# Reading substitutions in a minibinder for an RNase III domain protein

The target is an RNase III domain-containing protein from an unclassified Candidatus Bathyarchaeota organism, and the sequence used may be a single domain of it. The binding site is mostly helical, with exposed leucines and aromatic residues, adjoining loops and several basic side chains.

Target sequence: MKKHLEELAGRHQSLRDVMLDKGLAALGDALVNFAYSLALSLDLGRPTGNRLDNRALSEALRTSGLRETAPKRMSRHDLANAAEALLAYGWLKGFLSFWELVEALRGQNITSSLSGLLKKVAEEALASGHM

The binder has 84 residues, forming three helices and an acidic tail.

Starting binder: MELSEEERERLMRETSEELSRGMKSRTAAVAVSYAGVLVIEREVGVGGEERQERALAALREALERAAEEADDEDDEDEDDEDED

Modelled complex:
Amino acid sequence: MKKHLEELAGRHQSLRDVMLDKGLAALGDALVNFAYSLALSLDLGRPTGNRLDNRALSEALRTSGLRETAPKRMSRHDLANAAEALLAYGWLKGFLSFWELVEALRGQNITSSLSGLLKKVAEEALASGHM
Amino acid sequence: MELSEEERERLMRETSEELSRGMKSRTAAVAVSYAGVLVIEREVGVGGEERQERALAALREALERAAEEADDEDDEDEDDEDED
Repeated sequence: MKKHLEELAGRHQSLRDVMLDKGLAALGDALVNFAYSLALSLDLGRPTGNRLDNRALSEALRTSGLRETAPKRMSRHDLANAAEALLAYGWLKGFLSFWELVEALRGQNITSSLSGLLKKVAEEALASGHM
Repeated sequence: MELSEEERERLMRETSEELSRGMKSRTAAVAVSYAGVLVIEREVGVGGEERQERALAALREALERAAEEADDEDDEDEDDEDED
């Protein structure tokens, strides 16, 4: 299982390449919304599905400092996708657990918590030598 | 946490189902469903290897289709604030 998940992440030469990977963004969208829905379900004590607002993700990317790594002229939607791609990459590579994502989405300041996770993924990716 | 491990797994599965049911795109709903299966199997350690491999293959295919689709399904965002 682990080796197959790491292979699904693919190979990228830079964080910018990860941020532009639409497949990772699609996976990240699924992961983030599942984690957010689970966070809500845990708080409510019953199954609840909902989607996280793209503004939380784009703001998290900006406050993480990683906006400077992303291409210029990206929309809010594009920046949210970049954040989602990074989170998916981190989960696939084992830098980020799904539970860490759930806990970040249960807090009172989701943007700040997600920003911290984005920084962690970026640091782990660069330190791993896989880039 | 008051939930048993079995109750938590059930909540995760039911939550994934509720999320998938609410998705606008069939491709997105399929991706959510298979991502949910893999997350639950990784976190809870259930399912056989054959089931896990089928879920991984299905997820890979769903992600490829999602990557090929235009991003216009999510274009109901507010103004574009981050131009340089």

None of these binders was made or assayed, so every structure and binding effect here is a prediction. Each candidate is built on the current lead, initially the starting binder, and compared with it. All substitutions are in the binder.

## Leu56→Val

Q: What does Leu56→Val do in helix 3?

A: The candidate is predicted to bind more tightly. Valine keeps leucine's contact with target His4, while binder Glu53 now reaches His4 and binder Leu59 meets target Leu8. The shorter side chain may let the helix settle closer. Val56 is carried forward.

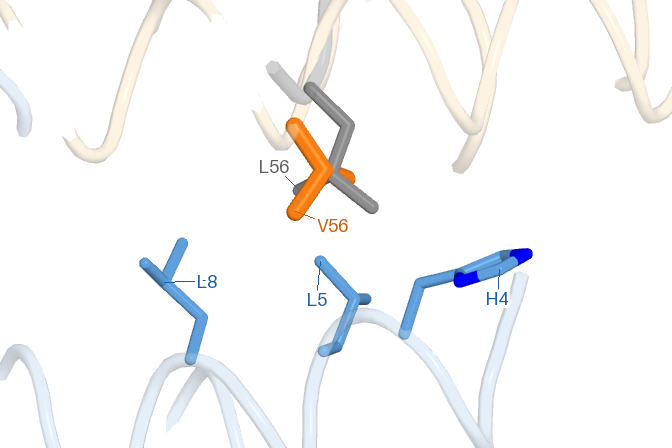
Leu56→Val near target His4, Leu5 and Leu8, with the old side chain gray, the new one orange and target residues blue. Dashes in these pictures mark polar contacts in a single prediction; only those that persist from model to model count as bonds in the text.

## Glu83→Asp

Q: Does Glu83→Asp matter in the tail?

A: Predicted affinity is about the same. Glutamate has no lasting contact with the target, and aspartate only grazes target Arg67. Shortening a loosely placed side chain while keeping its charge seems to matter little. The current lead stays.

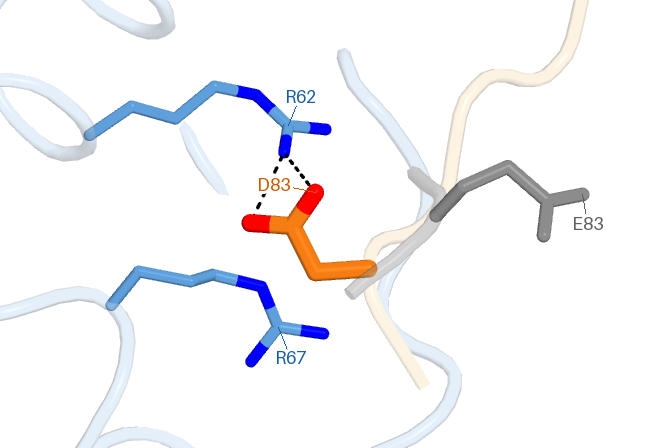
Glu83→Asp near target Arg62 and Arg67.

## Glu14→Leu and Arg42→Lys

Q: What happens with Glu14→Leu in helix 1 and Arg42→Lys in helix 2?

A: The modelled interface deteriorates sharply, and the binder can no longer be placed reliably. In the current lead, Glu14 rests against target Pro47, while Arg42 lies against target Leu5 and Trp91 and hydrogen-bonds to the Trp91 backbone. Lysine keeps the charge but lacks arginine's flat, hydrogen-bonding guanidinium group. That could matter, though either substitution may be responsible. Neither is kept.

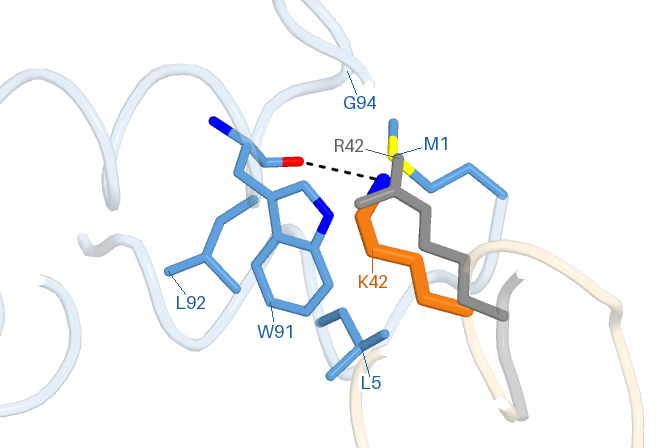
Arg42→Lys near target Met1, Leu5, Trp91, Leu92 and Gly94.

## Val32→Tyr

Q: How does Val32→Tyr fare in helix 2?

A: Predicted binding is essentially unchanged. Valine touches target Ala30. Tyrosine keeps that contact, lies against target Asp29 and Asn33, and hydrogen-bonds to both and to target Arg51. These polar groups may be served equally well by water, which would explain why the new bonds bring no gain. Val32 stays.

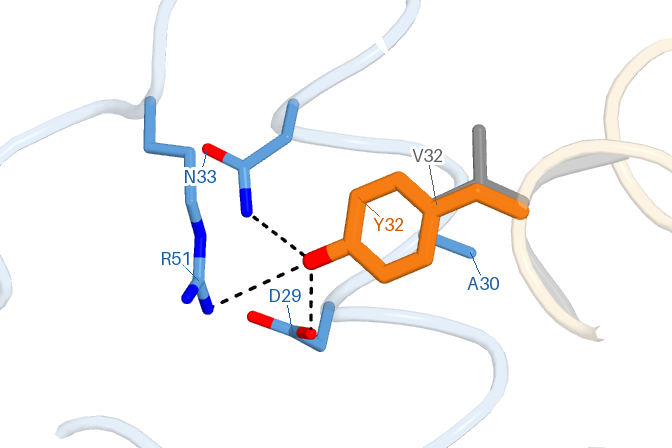
Val32→Tyr near target Asp29, Ala30, Asn33 and Arg51.

## Glu43→Arg

Q: What follows from Glu43→Arg, a charge reversal in helix 2?

A: The candidate is predicted to bind far more weakly. Glutamate contacts target Phe98 and hydrogen-bonds to its backbone, whereas arginine leans on target Trp99. The binder shifts, and although some new contacts form, its Val39 loses target Phe34 and Trp91. Arginine's side chain cannot accept hydrogen bonds as glutamate's does, which may unseat the helix. Glu43 is retained.

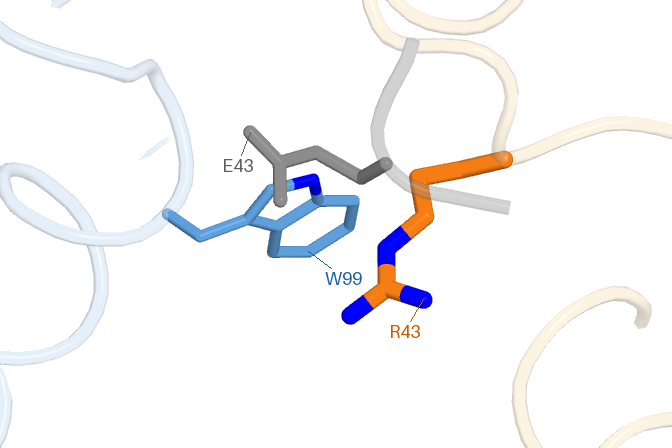
Glu43→Arg near target Trp99, with the old binder superimposed on the new pose.

## Leu11→Tyr and Arg42→Val

Q: What is the effect of Leu11→Tyr in helix 1 with Arg42→Val in helix 2?

A: Predicted affinity is much lower. Leu11 nestles among target Leu38, Ser41, Leu42, Arg46 and Pro47. Of these, tyrosine keeps only Ser41 and Leu42, adding a hydrogen bond to the target's Gly45 backbone. Val42 merely brushes target Met1 and Leu5, losing arginine's packing and hydrogen bond with Trp91. Both changes plausibly cost something, but their shares cannot be separated. The pair is dropped.

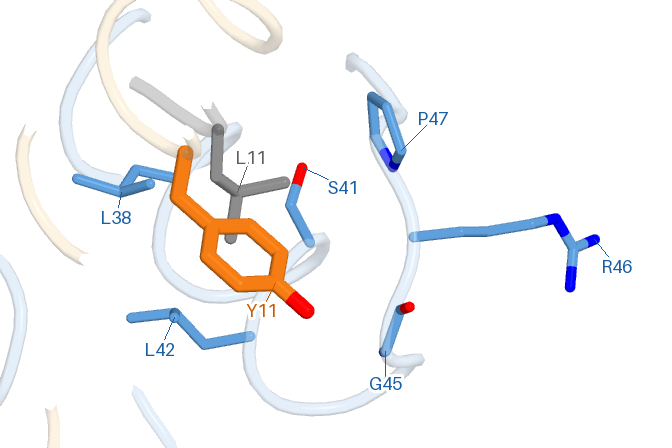
Leu11→Tyr near target Leu38, Ser41, Leu42, Gly45, Arg46 and Pro47.

## Thr15→Trp

Q: How does helix 1 respond to Thr15→Trp?

A: This is predicted to diminish binding greatly, leaving no dependable model of the complex. Threonine fits against target Phe34, Ser37 and Leu38 and hydrogen-bonds to target Ser41. Tryptophan removes the hydroxyl and is probably too bulky for this space. Thr15 remains.

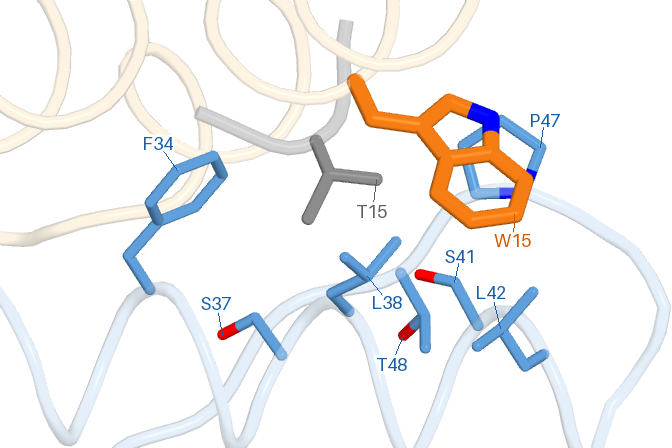
Thr15→Trp near target Phe34, Ser37, Leu38, Ser41, Leu42, Pro47 and Thr48.

## Leu3→Ile

Q: What does Leu3→Ile do in the binder's N-terminal loop?

A: The modelled interface is about as good as before. Leucine only skims target Leu42, and isoleucine makes no persistent contact. This position appears too peripheral for the swap to count, and Leu3 stays.

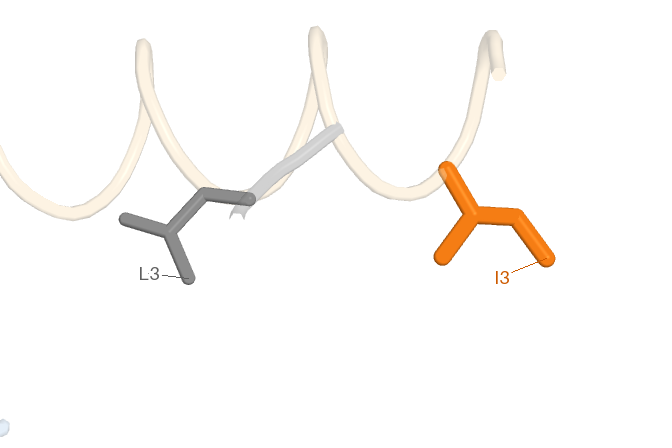
Leu3→Ile, with the old binder superimposed on the new pose and no target residue near enough to draw.

## Met12→Gln

Q: What comes of Met12→Gln in helix 1?

A: The candidate is predicted to bind much more weakly, with no trustworthy placement on the target. Methionine lies in a nonpolar patch formed by target Phe34, Leu38, Phe98 and Trp99. Glutamine is similar in length, but burying its amide there would probably strip away water without supplying new hydrogen-bond partners. Met12 is retained.

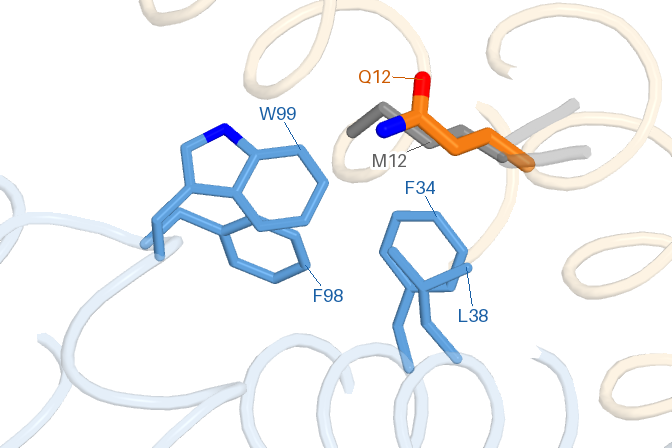
Met12→Gln near target Phe34, Leu38, Phe98 and Trp99.

## Glu81→Asp

Q: Does Glu81→Asp make a difference in the tail?

A: Predicted affinity holds roughly level. Glutamate contacts target Arg73, while aspartate lightly touches target Ser75 and Arg76. Elsewhere, binder Asp71 loses packing against target Lys22. A flexible acidic tail can probably sit in several comparable ways near these basic residues. Glu81 stays.

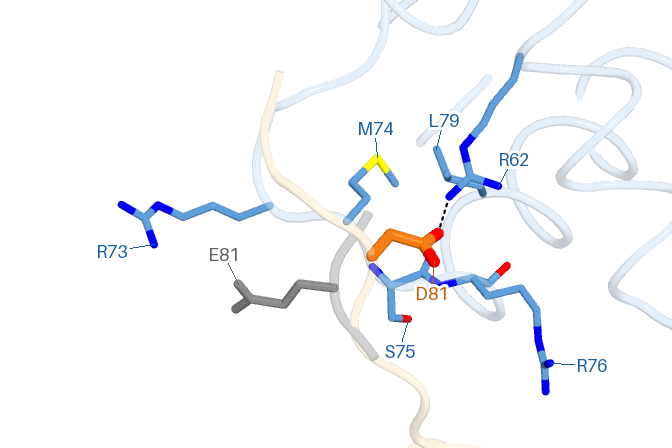
Glu81→Asp near target Arg62, Arg73, Met74, Ser75, Arg76 and Leu79.

## Gly22→Arg and Glu83→Asp

Q: What happens when Gly22→Arg in helix 1 accompanies Glu83→Asp in the tail?

A: The pair is predicted to boost binding. Glycine has no regular contact with the target, but arginine reaches a target loop and hydrogen-bonds to Asn50. Position 83 stays unengaged with either acid. Since Glu83→Asp alone was neutral on the same lead, Arg22 is the likely source of the gain, perhaps also because arginine favors a helix more than glycine does. Both substitutions are carried forward.

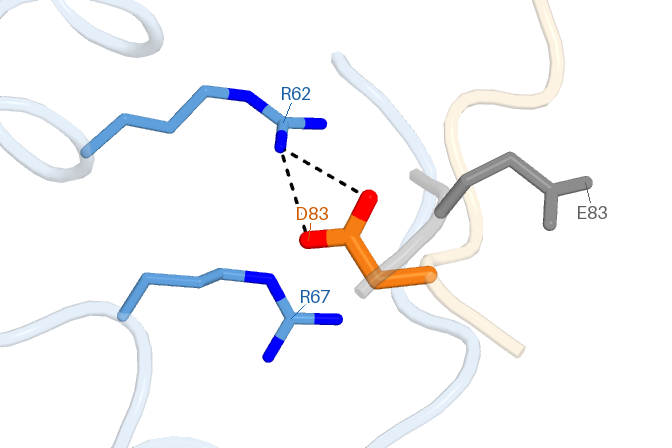
Glu83→Asp near target Arg62 and Arg67.

## Gln52→Arg

Q: How does Gln52→Arg fare in helix 3?

A: The modelled interface improves. Glutamine touches target Met1 and hydrogen-bonds to its backbone. Arginine gives up that bond but lies against both Met1 and target His4, while binder Glu53 loses its His4 contact. The longer side chain may cover this end of the target helix better. Arg52 joins the current lead.

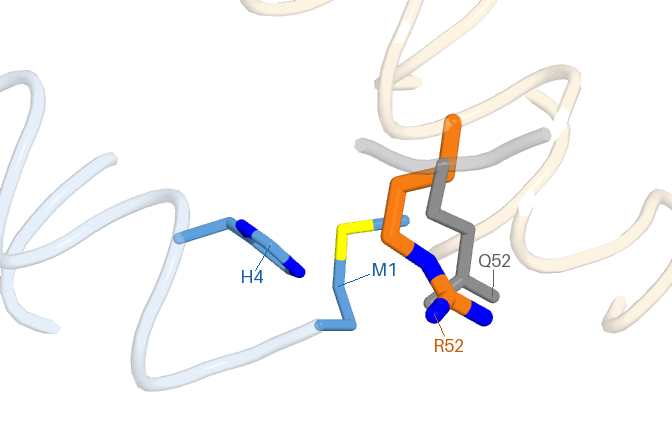
Gln52→Arg near target Met1 and His4.

## Thr15→Val and Glu18→His

Q: What do Thr15→Val and Glu18→His do together in helix 1?

A: Predicted binding is little changed. Valine keeps threonine's contacts with target Phe34, Ser37 and Leu38 and adds Pro47, but cannot hydrogen-bond to Ser41. Histidine, like glutamate, rests against target Pro47 and Thr48. Binder Leu11 loses target Ser41, Leu42 and Arg46. The level result could reflect small effects or opposing ones. Neither substitution is adopted.

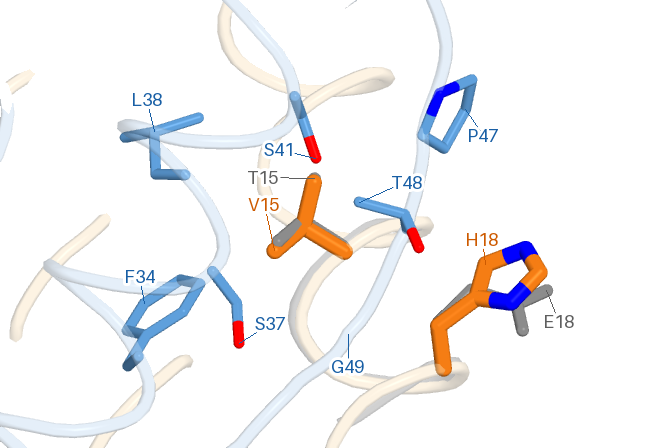
Thr15→Val and Glu18→His near target Phe34, Ser37, Leu38, Ser41, Pro47, Thr48 and Gly49.

## Val39→Ile and Arg52→Lys

Q: What results from Val39→Ile in helix 2 with Arg52→Lys in helix 3?

A: Predicted affinity is far lower. Isoleucine keeps valine's contacts with target Phe34, Trp91 and Phe98 and adds Leu31. Lysine retains target Met1 but loses His4, and binder Leu59 separates from target Leu27. Crowding at position 39 or poorer coverage at position 52 could be responsible, and this candidate cannot distinguish them. Both are discarded.

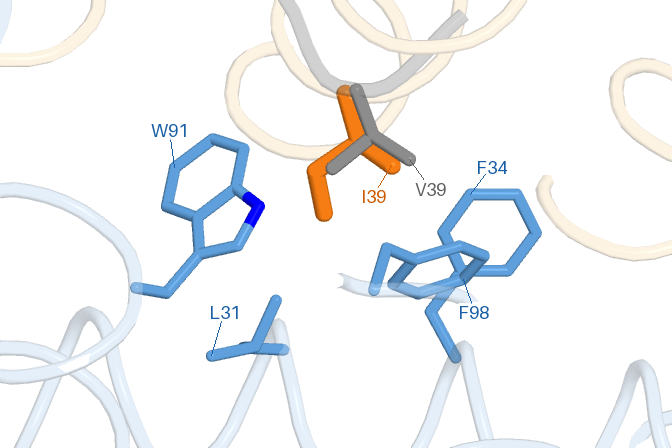
Val39→Ile near target Leu31, Phe34, Trp91 and Phe98.

## Ala35→Val

Q: What does Ala35→Val do in helix 2?

A: The candidate is predicted to bind about as tightly as the current lead. Alanine hardly reaches target Leu27, Ala30 and Leu31, while valine sits firmly against them. However, binder Leu59 loses Leu27, and binder Asp82 loses its salt bridge to target Arg67. The gains and losses may cancel. Ala35 stays.

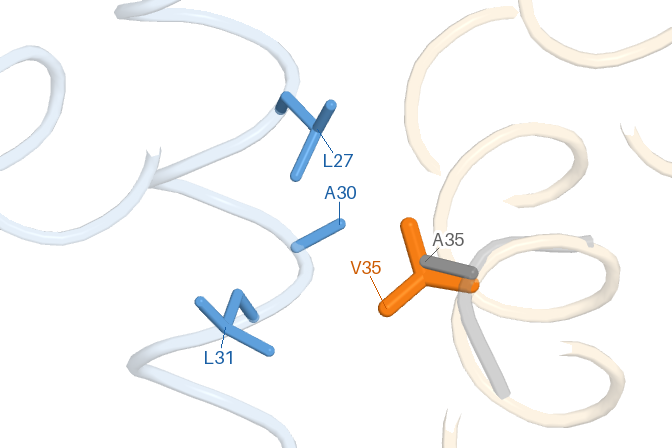
Ala35→Val near target Leu27, Ala30 and Leu31.

## Thr15→Val and Ala31→Leu

Q: How does Thr15→Val in helix 1 fare alongside Ala31→Leu in helix 2?

A: The modelled interface deteriorates markedly. Val15 again gains target Pro47 and forfeits the hydrogen bond to Ser41. Ala31 just grazes target Ala30, whereas leucine contacts target Ala26. Binder Leu11, Glu18 and Met23 lose target Arg46, Pro47 and Arg51, respectively, suggesting a looser hold on that loop. This pair alone cannot show which substitution is responsible, and neither is kept.

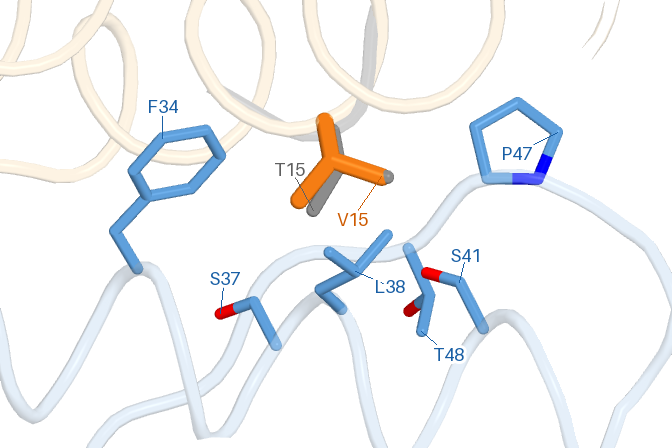
Thr15→Val near target Phe34, Ser37, Leu38, Ser41, Pro47 and Thr48.

## Thr15→Val

Q: What does Thr15→Val do by itself?

A: It is predicted to diminish binding severely. Valine matches threonine's shape, keeps its other contacts and adds target Pro47, but the hydrogen bond to target Ser41 disappears. Binder Leu11 also loses target Ser41 and Arg46, and binder Glu18 loses Pro47. The hydroxyl probably helps position helix 1, so Thr15 stays.

The previous candidate's decline therefore need not involve Leu31. The level result with Glu18→His suggests that histidine compensates for Val15, perhaps by preserving position 18's contact with Pro47.

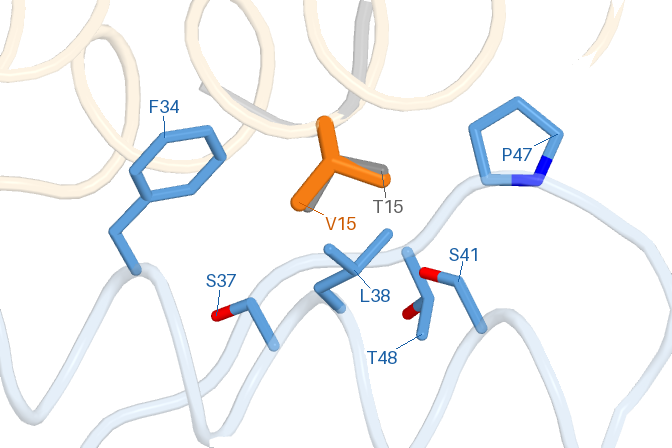
Thr15→Val near target Phe34, Ser37, Leu38, Ser41, Pro47 and Thr48.

## The resulting design

The best design carries Gly22→Arg, Gln52→Arg, Leu56→Val and Glu83→Asp. It is predicted to bind far more tightly than the starting binder, and its interface is modelled with confidence. In this model, Arg22 hydrogen-bonds to the backbone of target Gly49 rather than to Asn50, and binder Glu43 hydrogen-bonds to target Trp99.

Final binder: MELSEEERERLMRETSEELSRRMKSRTAAVAVSYAGVLVIEREVGVGGEERRERAVAALREALERAAEEADDEDDEDEDDEDDD

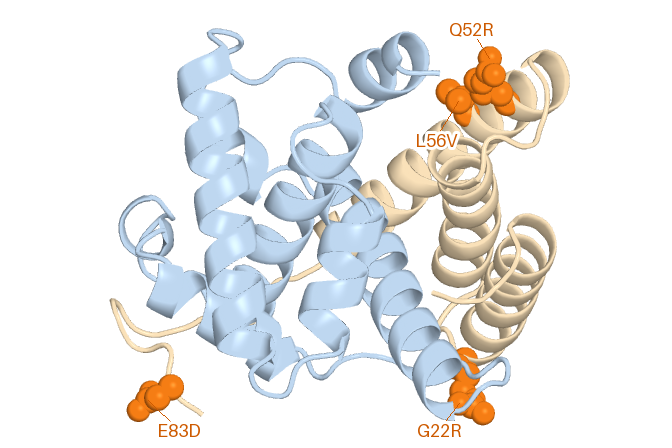
The whole final complex, with the target pale blue, the binder pale orange and side chains that differ from the start as orange spheres.

## What this target wants from a binder

The predictions favor a close-fitting nonpolar core with well-placed polar groups. In helix 1, binder Met12 covers target Phe34, Leu38, Phe98 and Trp99, while small, hydroxyl-bearing Thr15 bonds to target Ser41. In helix 2, they favor acidic Glu43 beside target Phe98 and Trp99. Binder Leu11, Val39 and Arg42 also look worth preserving, although each was changed only as part of a pair.

The predicted gains come around this core: a long hydrogen-bond donor, arginine, at binder position 22 for the target's Gly49–Asn50 loop, and arginine at 52 and compact valine at 56 beside target His4. The acidic tail tolerates the conservative swaps tried, and larger side chains at binder positions 32 and 35 add contacts without predicted benefit.

The predictions argue against polar glutamine at binder position 12, bulky tryptophan at 15, removing the Thr15 hydroxyl without a compensating change, and reversing the charge at 43.